Designing a nanobody against an acyl carrier protein

A surface that mixes oily side chains, charged groups and exposed backbone poses a chemical problem: a binder must cover the hydrophobic parts while giving partners to the polar groups it removes from water. The target here, an acyl carrier protein from Flavobacteriaceae, presented such a surface. All structures and binding outcomes below came from computation, and none was measured.

Target sequence: MDYIKKTIKDFFYEFIEDIELGDEEDYFESGIVNSLFAMQLVLFIEKTFKLQLTGEDLDIKKMNTINAVVELVNKKLEKVGQE

Starting nanobody: DVQLVESGGGLVQPGGSLRLSCAASESIKDILFMAWYRQGPGEQRELVAVIPIDGDTKYADSVKGRFTISRDNAKNMVYLLMSNLRPEDTAVYYCNRINSEPWGQGTQVTVSS

Predicted complex (target, then binder):
Amino acid sequence: MDYIKKTIKDFFYEFIEDIELGDEEDYFESGIVNSLFAMQLVLFIEKTFKLQLTGEDLDIKKMNTINAVVELVNKKLEKVGQE
Amino acid sequence: DVQLVESGGGLVQPGGSLRLSCAASESIKDILFMAWYRQGPGEQRELVAVIPIDGDTKYADSVKGRFTISRDNAKNMVYLLMSNLRPEDTAVYYCNRINSEPWGQGTQVTVSS
């Protein structure tokens, strides 16, 4: 399992005990996760990966599944490397 | 980029009320966090209120109980209802996405006796 994906999944399972979440499952639509958790996730990502998420990143379609979040983080890390 | 236009400011007496409006050029329904900020004379811009996509609003301590943020996704509008206004609420008010630039022109609110 990719380090980024594992790190993100570990964060999710700290908050959603006893529920298995698929990597493509829309966790806002299912009601498993709310926007307050989304703010905590944003802060976790910024601190853990040393990134800054902008208003364009804070979109439900970019943060509604585990795979979407992983893709977002990968894209932001590529931009940091490019300067 | 979403263009945001603030309106509804004006001159009001202490204890009065105003409703500010923020019109967005594009759909806001997928934006996780919309917010109002303000910048008083000689001060830095400060966060006043946040409305997440699910509506669980948060406020700065200085405005709690007096201000109400709301959003109408169908109309692409964000509102700030301000009541019991005080002279220290005098500022240019801006709406924006959280962690976003650029800023609009804002709308001036002046609370004066």

Numbering ran sequentially along each chain, without an antibody scheme. Every replacement was in the nanobody, whose binding loops are CDR1, CDR2 and CDR3. Each variant was built from and compared with the incumbent, the best design so far.

The first variant changed K to L at position 58, where the CDR2 lysine only grazed target L36. This was predicted to destabilize the complex. No reliable pose emerged, and the faint original contact did not explain the loss.

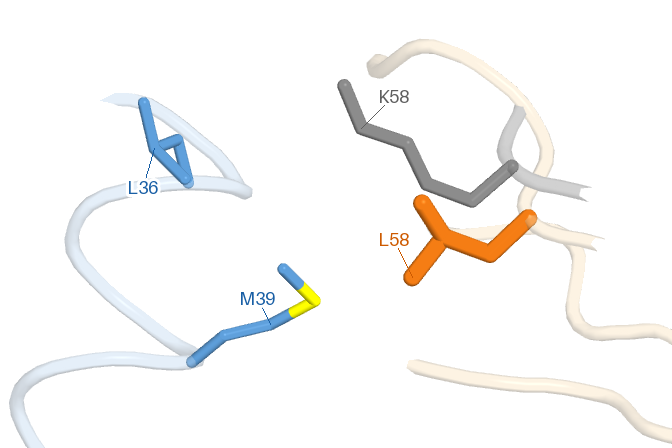
K to L at position 58, with the old side chain gray, the new one orange, and target L36 and M39 blue. Only one of the repeated predictions is pictured each time, with dashes for its possible hydrogen bonds; the description keeps to bonds found in a majority of the models.

Next came D to R at position 30, in CDR1. The aspartate lay against target I60 and K61, shared a backbone hydrogen bond with I60, and sat near the like charge of target D59. The replacement was expected to hurt, and its binding geometry was uncertain. Removing an apparent charge repulsion was evidently not enough.

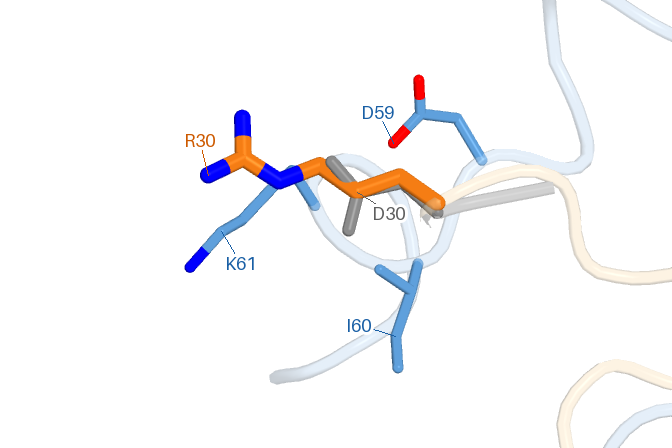
D to R at position 30, beside target D59, I60 and K61.

T to A at position 57 altered a CDR2 residue with no steady target contact. The prediction was a less stable complex, without a dependable pose. Contacts offered no explanation, though the threonine may have supported the loop's shape.

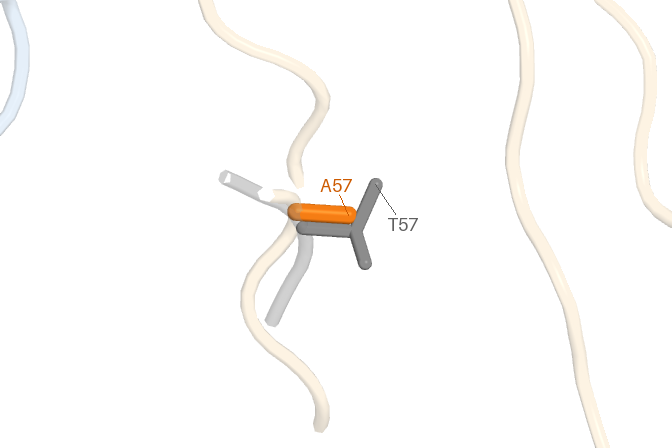
T to A at position 57, with no target residue close enough to draw.

One variant combined L to F at position 32, F to W at position 33 and D to F at position 54. Binder L32 nestled against target L58, D59, I60 and M63, binder F33 covered target A38 and M39, and binder D54 hydrogen-bonded to target S35. The set was expected to hurt badly and could not be placed with confidence. Added bulk and lost hydrogen bonds were both plausible causes.

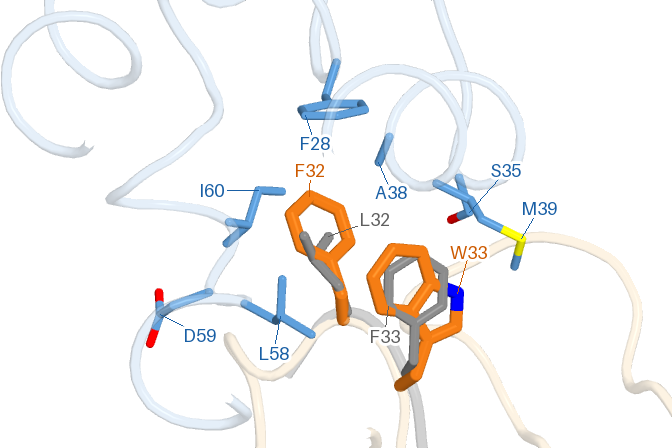
L to F at position 32 and F to W at position 33, near target F28, A38, M39 and L58.

Another joined D to V at position 30, L to D at position 32 and P to I at position 52. Binder D30 and L32 made backbone hydrogen bonds to target I60 and L58, respectively, while the proline brushed target S35. Strong destabilization was predicted, with no trustworthy pose. Burying a charge among hydrophobic residues may have been costly, but that replacement was not isolated.

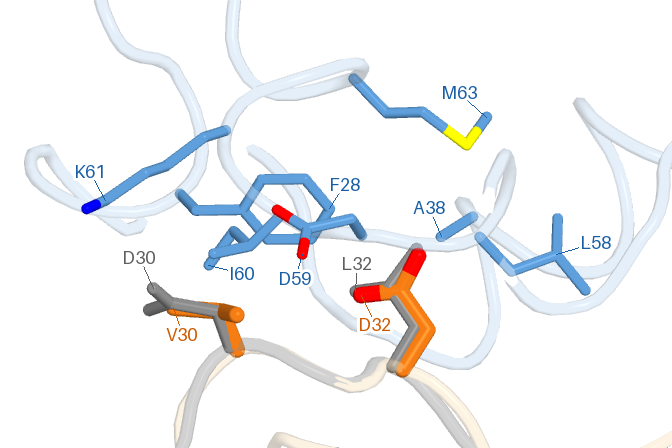
L to D at position 32 and D to V at position 30, overlaid on the incumbent's pose near target L58, D59, I60 and M63.

In CDR3, R to Q at position 97 replaced an arginine that rested on target G55 and E56 and hydrogen-bonded to the G55 backbone. It was expected to hurt. The new contacts were unresolved, but a shorter, neutral side chain may have suited this acidic neighborhood less well.

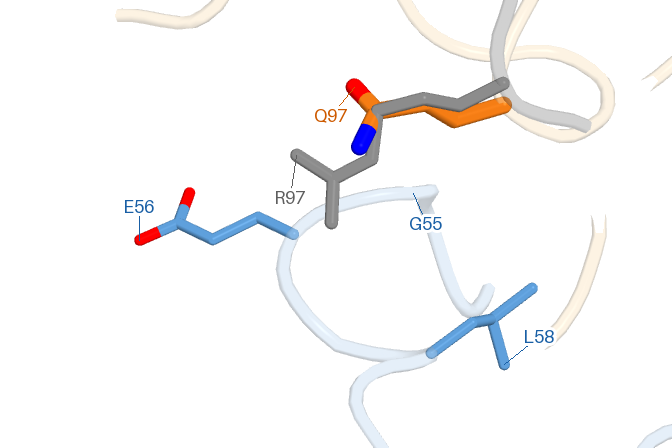
R to Q at position 97, beside target G55, E56 and L58.

The starting design then received D to R at position 30, I to T at position 31 and P to G at position 52. The aspartate sat near target D59, while the isoleucine and proline lightly touched target L58 and S35, respectively. Together these were predicted to stabilize the complex greatly, and all three passed into a new incumbent.

Binder R30 formed a salt bridge with target D59 and kept the backbone bond to target I60. Binder S100 gained a hydrogen bond to target G55, binder N99 lost its contacts with target T54 and G55, and binder D1 no longer sat near the like charge of target E56. Since arginine alone had been unfavorable, the salt bridge could not take sole credit. Perhaps the other replacements let the loops settle so that it could form.

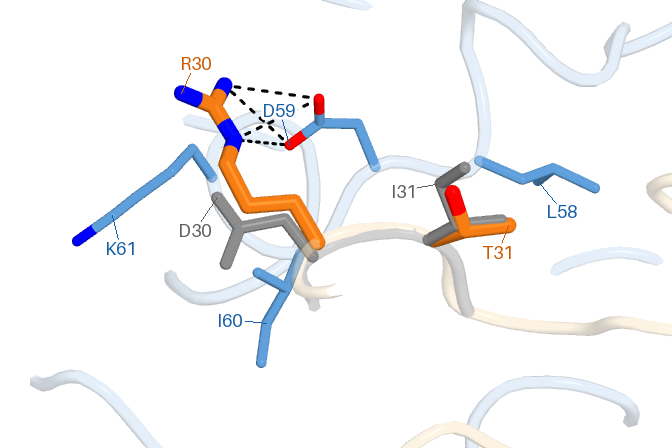
D to R at position 30 and I to T at position 31, with target L58, D59, I60 and K61.

The next variant carried R to G at position 30, G to F at position 52 and S to G at position 100. The old residues had, in order, paired with target D59, skimmed target S35 and bonded to the target G55 backbone. The combination was expected to hurt. Binder G30 kept only its backbone bond, and F52 leaned on target S35, while binder F33 and D56 lost some packing. Binder N99 regained target T54 and G55, but the losses, including the salt bridge, apparently outweighed the gains.

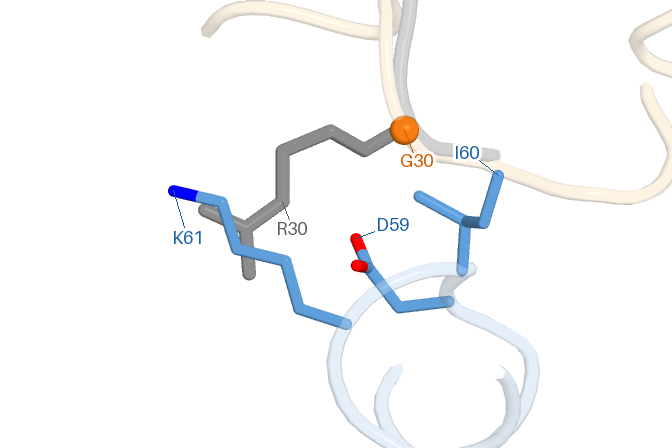
R to G at position 30, near target D59, I60 and K61.

F to L at position 33 was tried with G to S at position 52 and N to Y at position 99. The phenylalanine covered target S35, A38, M39 and L58, the glycine grazed target S35, and the asparagine bonded to the target L53 backbone. The complex was predicted to be far less stable, and its arrangement was unclear. Losing either the ring or the hydrogen bond could have contributed.

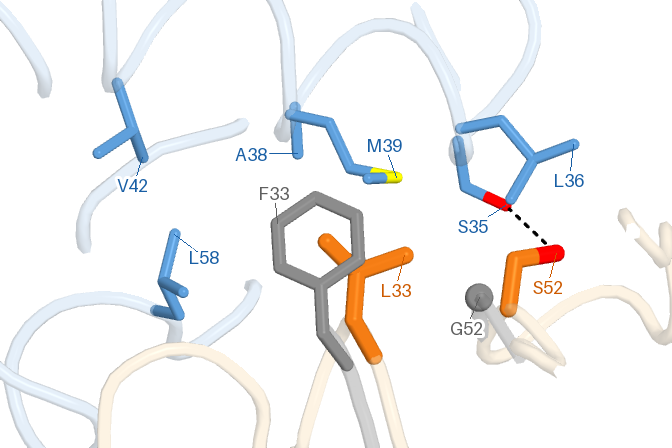
F to L at position 33 and G to S at position 52, near target S35, A38, M39 and L58.

I to L at position 98 exchanged isomers at a contact with target L58. It was expected to make no appreciable difference, so the incumbent stayed. The leucine kept that packing and added a backbone hydrogen bond to target G55, suggesting that either shape fitted.

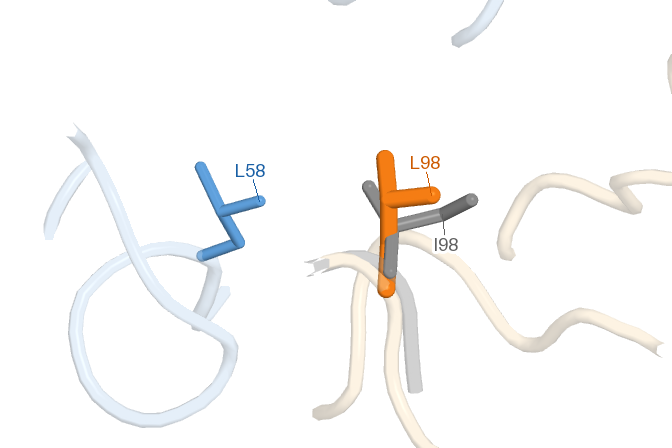
I to L at position 98, against target L58.

R to Y at position 30, L to Y at position 32 and I to S at position 98 came together. The arginine paired with target D59, the leucine lay among target F28, L58, I60 and M63, and the isoleucine met target L58. Destabilization was predicted. Binder Y32 added hydrogen bonds to target Y27 and the M63 backbone, but the salt bridge vanished, binder S98 met target T54 instead of L58, and binder F33 and D54 lost contacts. The new bonds seemingly did not repay those losses.

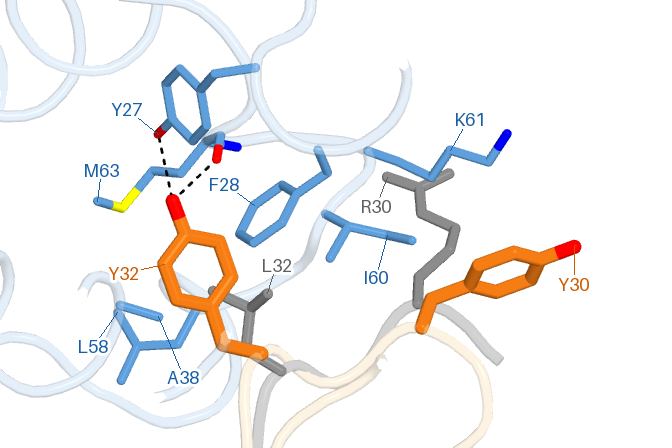
L to Y at position 32 and R to Y at position 30, near target Y27, F28, I60, K61 and M63.

L to Q at position 32 changed only the leucine in that cluster of target F28, L58, I60 and M63. It was expected to hurt severely, and no convincing pose was found. A polar amide probably gave up water there without finding suitable partners.

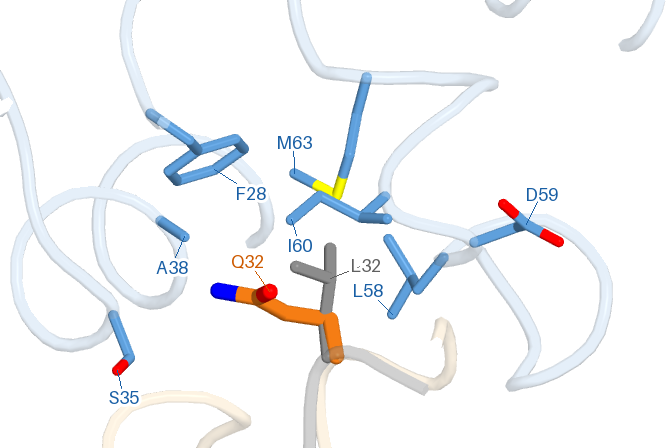
L to Q at position 32, among target F28, L58, I60 and M63.

Then came F to D at position 33, D to Q at position 56 and I to L at position 98. The ring covered the patch around target A38 and M39, the aspartate touched target L36, and the isoleucine touched target L58. These were predicted to destabilize the complex sharply, leaving its geometry undetermined. Because binder L98 had been neutral alone, suspicion fell on the other two, especially the charge facing a hydrophobic patch.

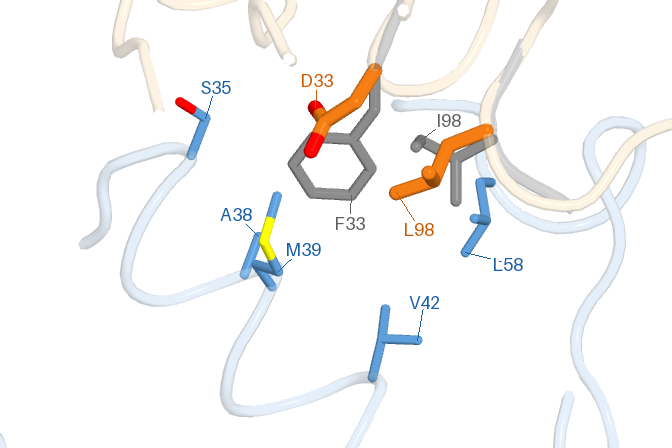
F to D at position 33 and I to L at position 98, overlaid on the incumbent's pose near target A38, M39 and L58.

R to G at position 30 and G to F at position 52 returned, now with I to L at position 98. The outgoing residues contacted target D59, S35 (faintly) and L58, respectively. This version was expected to hurt greatly, and gave no reliable structure. The shared pair had now fared poorly twice, though neither member was tested alone.

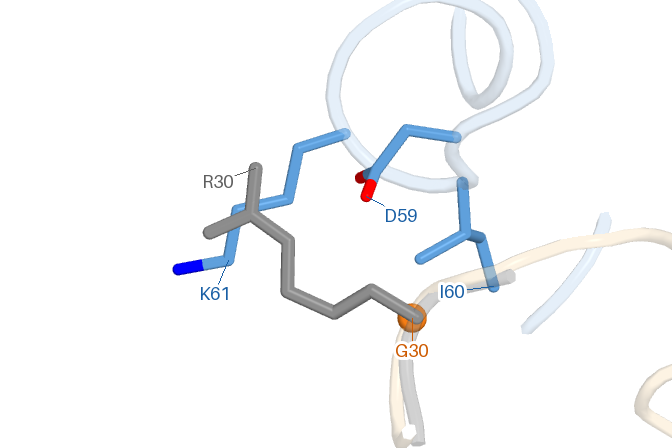
R to G at position 30, with target D59, I60 and K61.

A further variant made R to G at position 30, L to S at position 32 and R to F at position 97. These residues had supplied the salt bridge to target D59, the packing around target I60 and a contact with target G55. A large loss of stability was predicted, with no settled pose. Removing two well-engaged CDR1 side chains was a plausible cause, although position 97 could also have mattered.

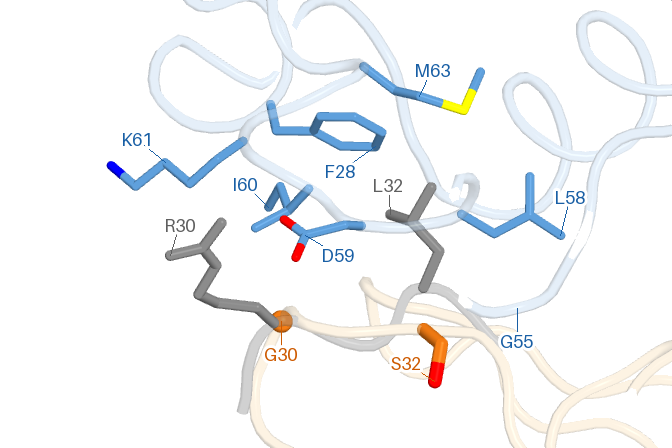
L to S at position 32 and R to G at position 30, overlaid on the incumbent's pose near target F28, D59, I60 and M63.

S to G at position 100, on its own, removed the serine that hydrogen-bonded to the target G55 backbone. It was expected to help, and the variant became the incumbent. The glycine scarcely met the target, but binder N99 recovered its packing on target T54 and its backbone bond with target G55. Glycine's flexibility may have let its neighbor lie closer.

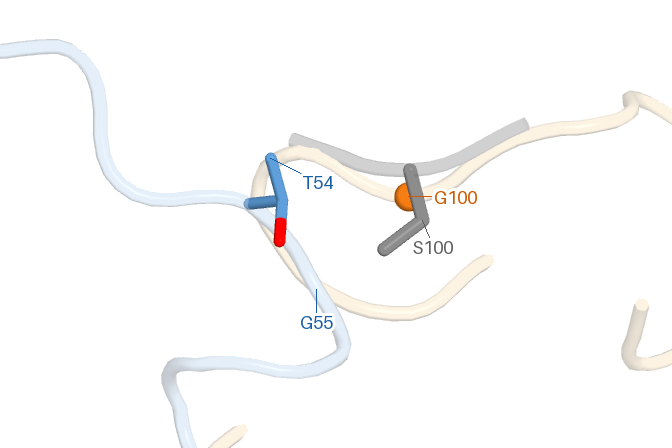
S to G at position 100, beside target T54 and G55.

F to W at position 33 was combined with I to V at position 53 and D to S at position 54. The phenylalanine covered the target A38 and M39 patch, the isoleucine met target I60, and the aspartate bonded to target S35. The trio was predicted to destabilize the complex. Tryptophan reached target V42, valine kept its contact, and binder W33 and D56 bonded to target S35. However, binder S54 made only glancing contacts and R30 lost its salt bridge, which may have outweighed those additions.

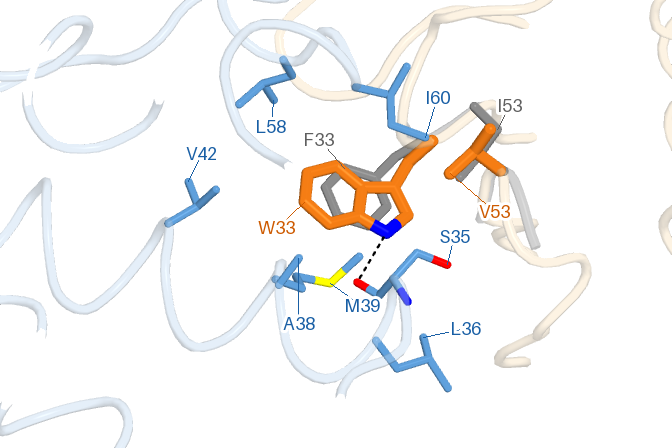
F to W at position 33 and I to V at position 53, near target S35, M39, V42 and I60.

F to S at position 33 took away the ring lying over target S35, A38, M39 and L58. This was expected to hurt substantially, and the nanobody could not be reliably positioned. Serine was probably too small and polar to cover the patch.

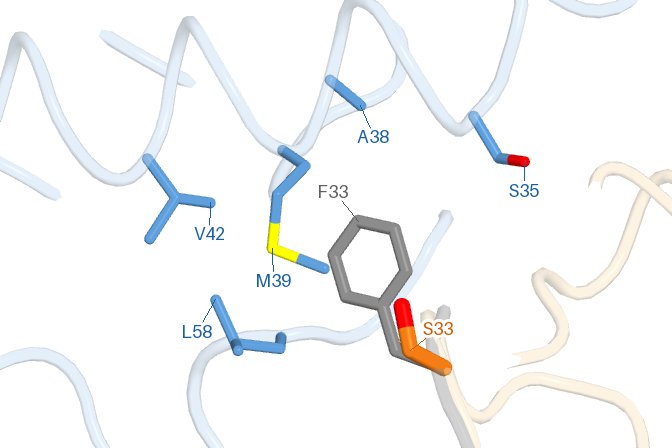
F to S at position 33, overlaid on the incumbent's pose near target S35, A38, M39 and L58.

L to F at position 32 enlarged the side chain among target F28, L58, I60 and M63. It was predicted to destabilize the complex severely, with no credible pose. Hydrophobicity alone was apparently insufficient, and leucine's shape may have mattered. Simple crowding was an incomplete explanation, since tyrosine had been accommodated here in a different combination.

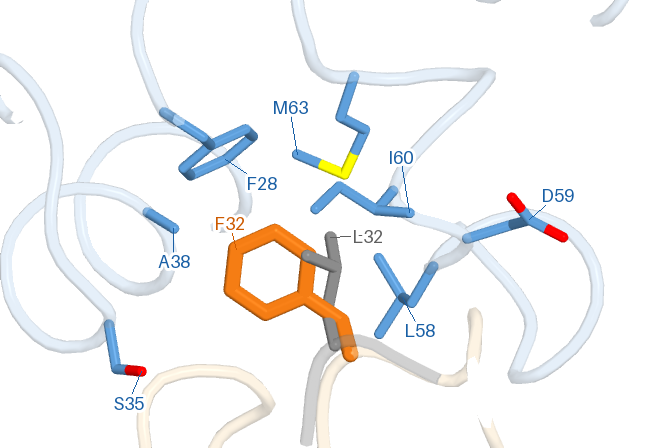
L to F at position 32, among target F28, L58, I60 and M63.

The best design overall carried D to R at position 30, I to T at position 31, P to G at position 52 and S to G at position 100. It was predicted to form a far more stable complex than the starting nanobody, with moderate confidence in the modelled interface.

Final nanobody: DVQLVESGGGLVQPGGSLRLSCAASESIKRTLFMAWYRQGPGEQRELVAVIGIDGDTKYADSVKGRFTISRDNAKNMVYLLMSNLRPEDTAVYYCNRINGEPWGQGTQVTVSS

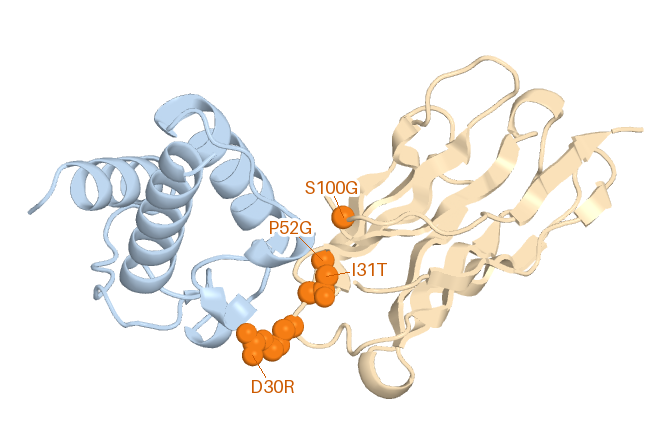
The final complex, with the target pale blue, the binder pale orange, and side chains that differ from the start as orange spheres.

Taken together, the predictions favored a hydrophobic center in CDR1: leucine at binder position 32 against target F28, L58, I60 and M63, and phenylalanine at 33 over target A38 and M39. Backbone hydrogen bonds from binder positions 30 and 32 secured that loop. Arginine at 30, paired with target D59, was favored only in the company of binder T31 and G52.

Around this center, the favored design kept binder I53 on target I60, binder D54 and D56 hydrogen-bonding to target S35 and N34, and binder R97 beside target G55. Position 98 accepted isoleucine or leucine against target L58. Glycine was preferred at 100, next to binder N99, which bonded to target E46, L53 and G55. The predictions argued against polar or aromatic replacements at 32, small or charged side chains at 33, and assuming that residues with little target contact, such as binder T57 and K58, were free to change.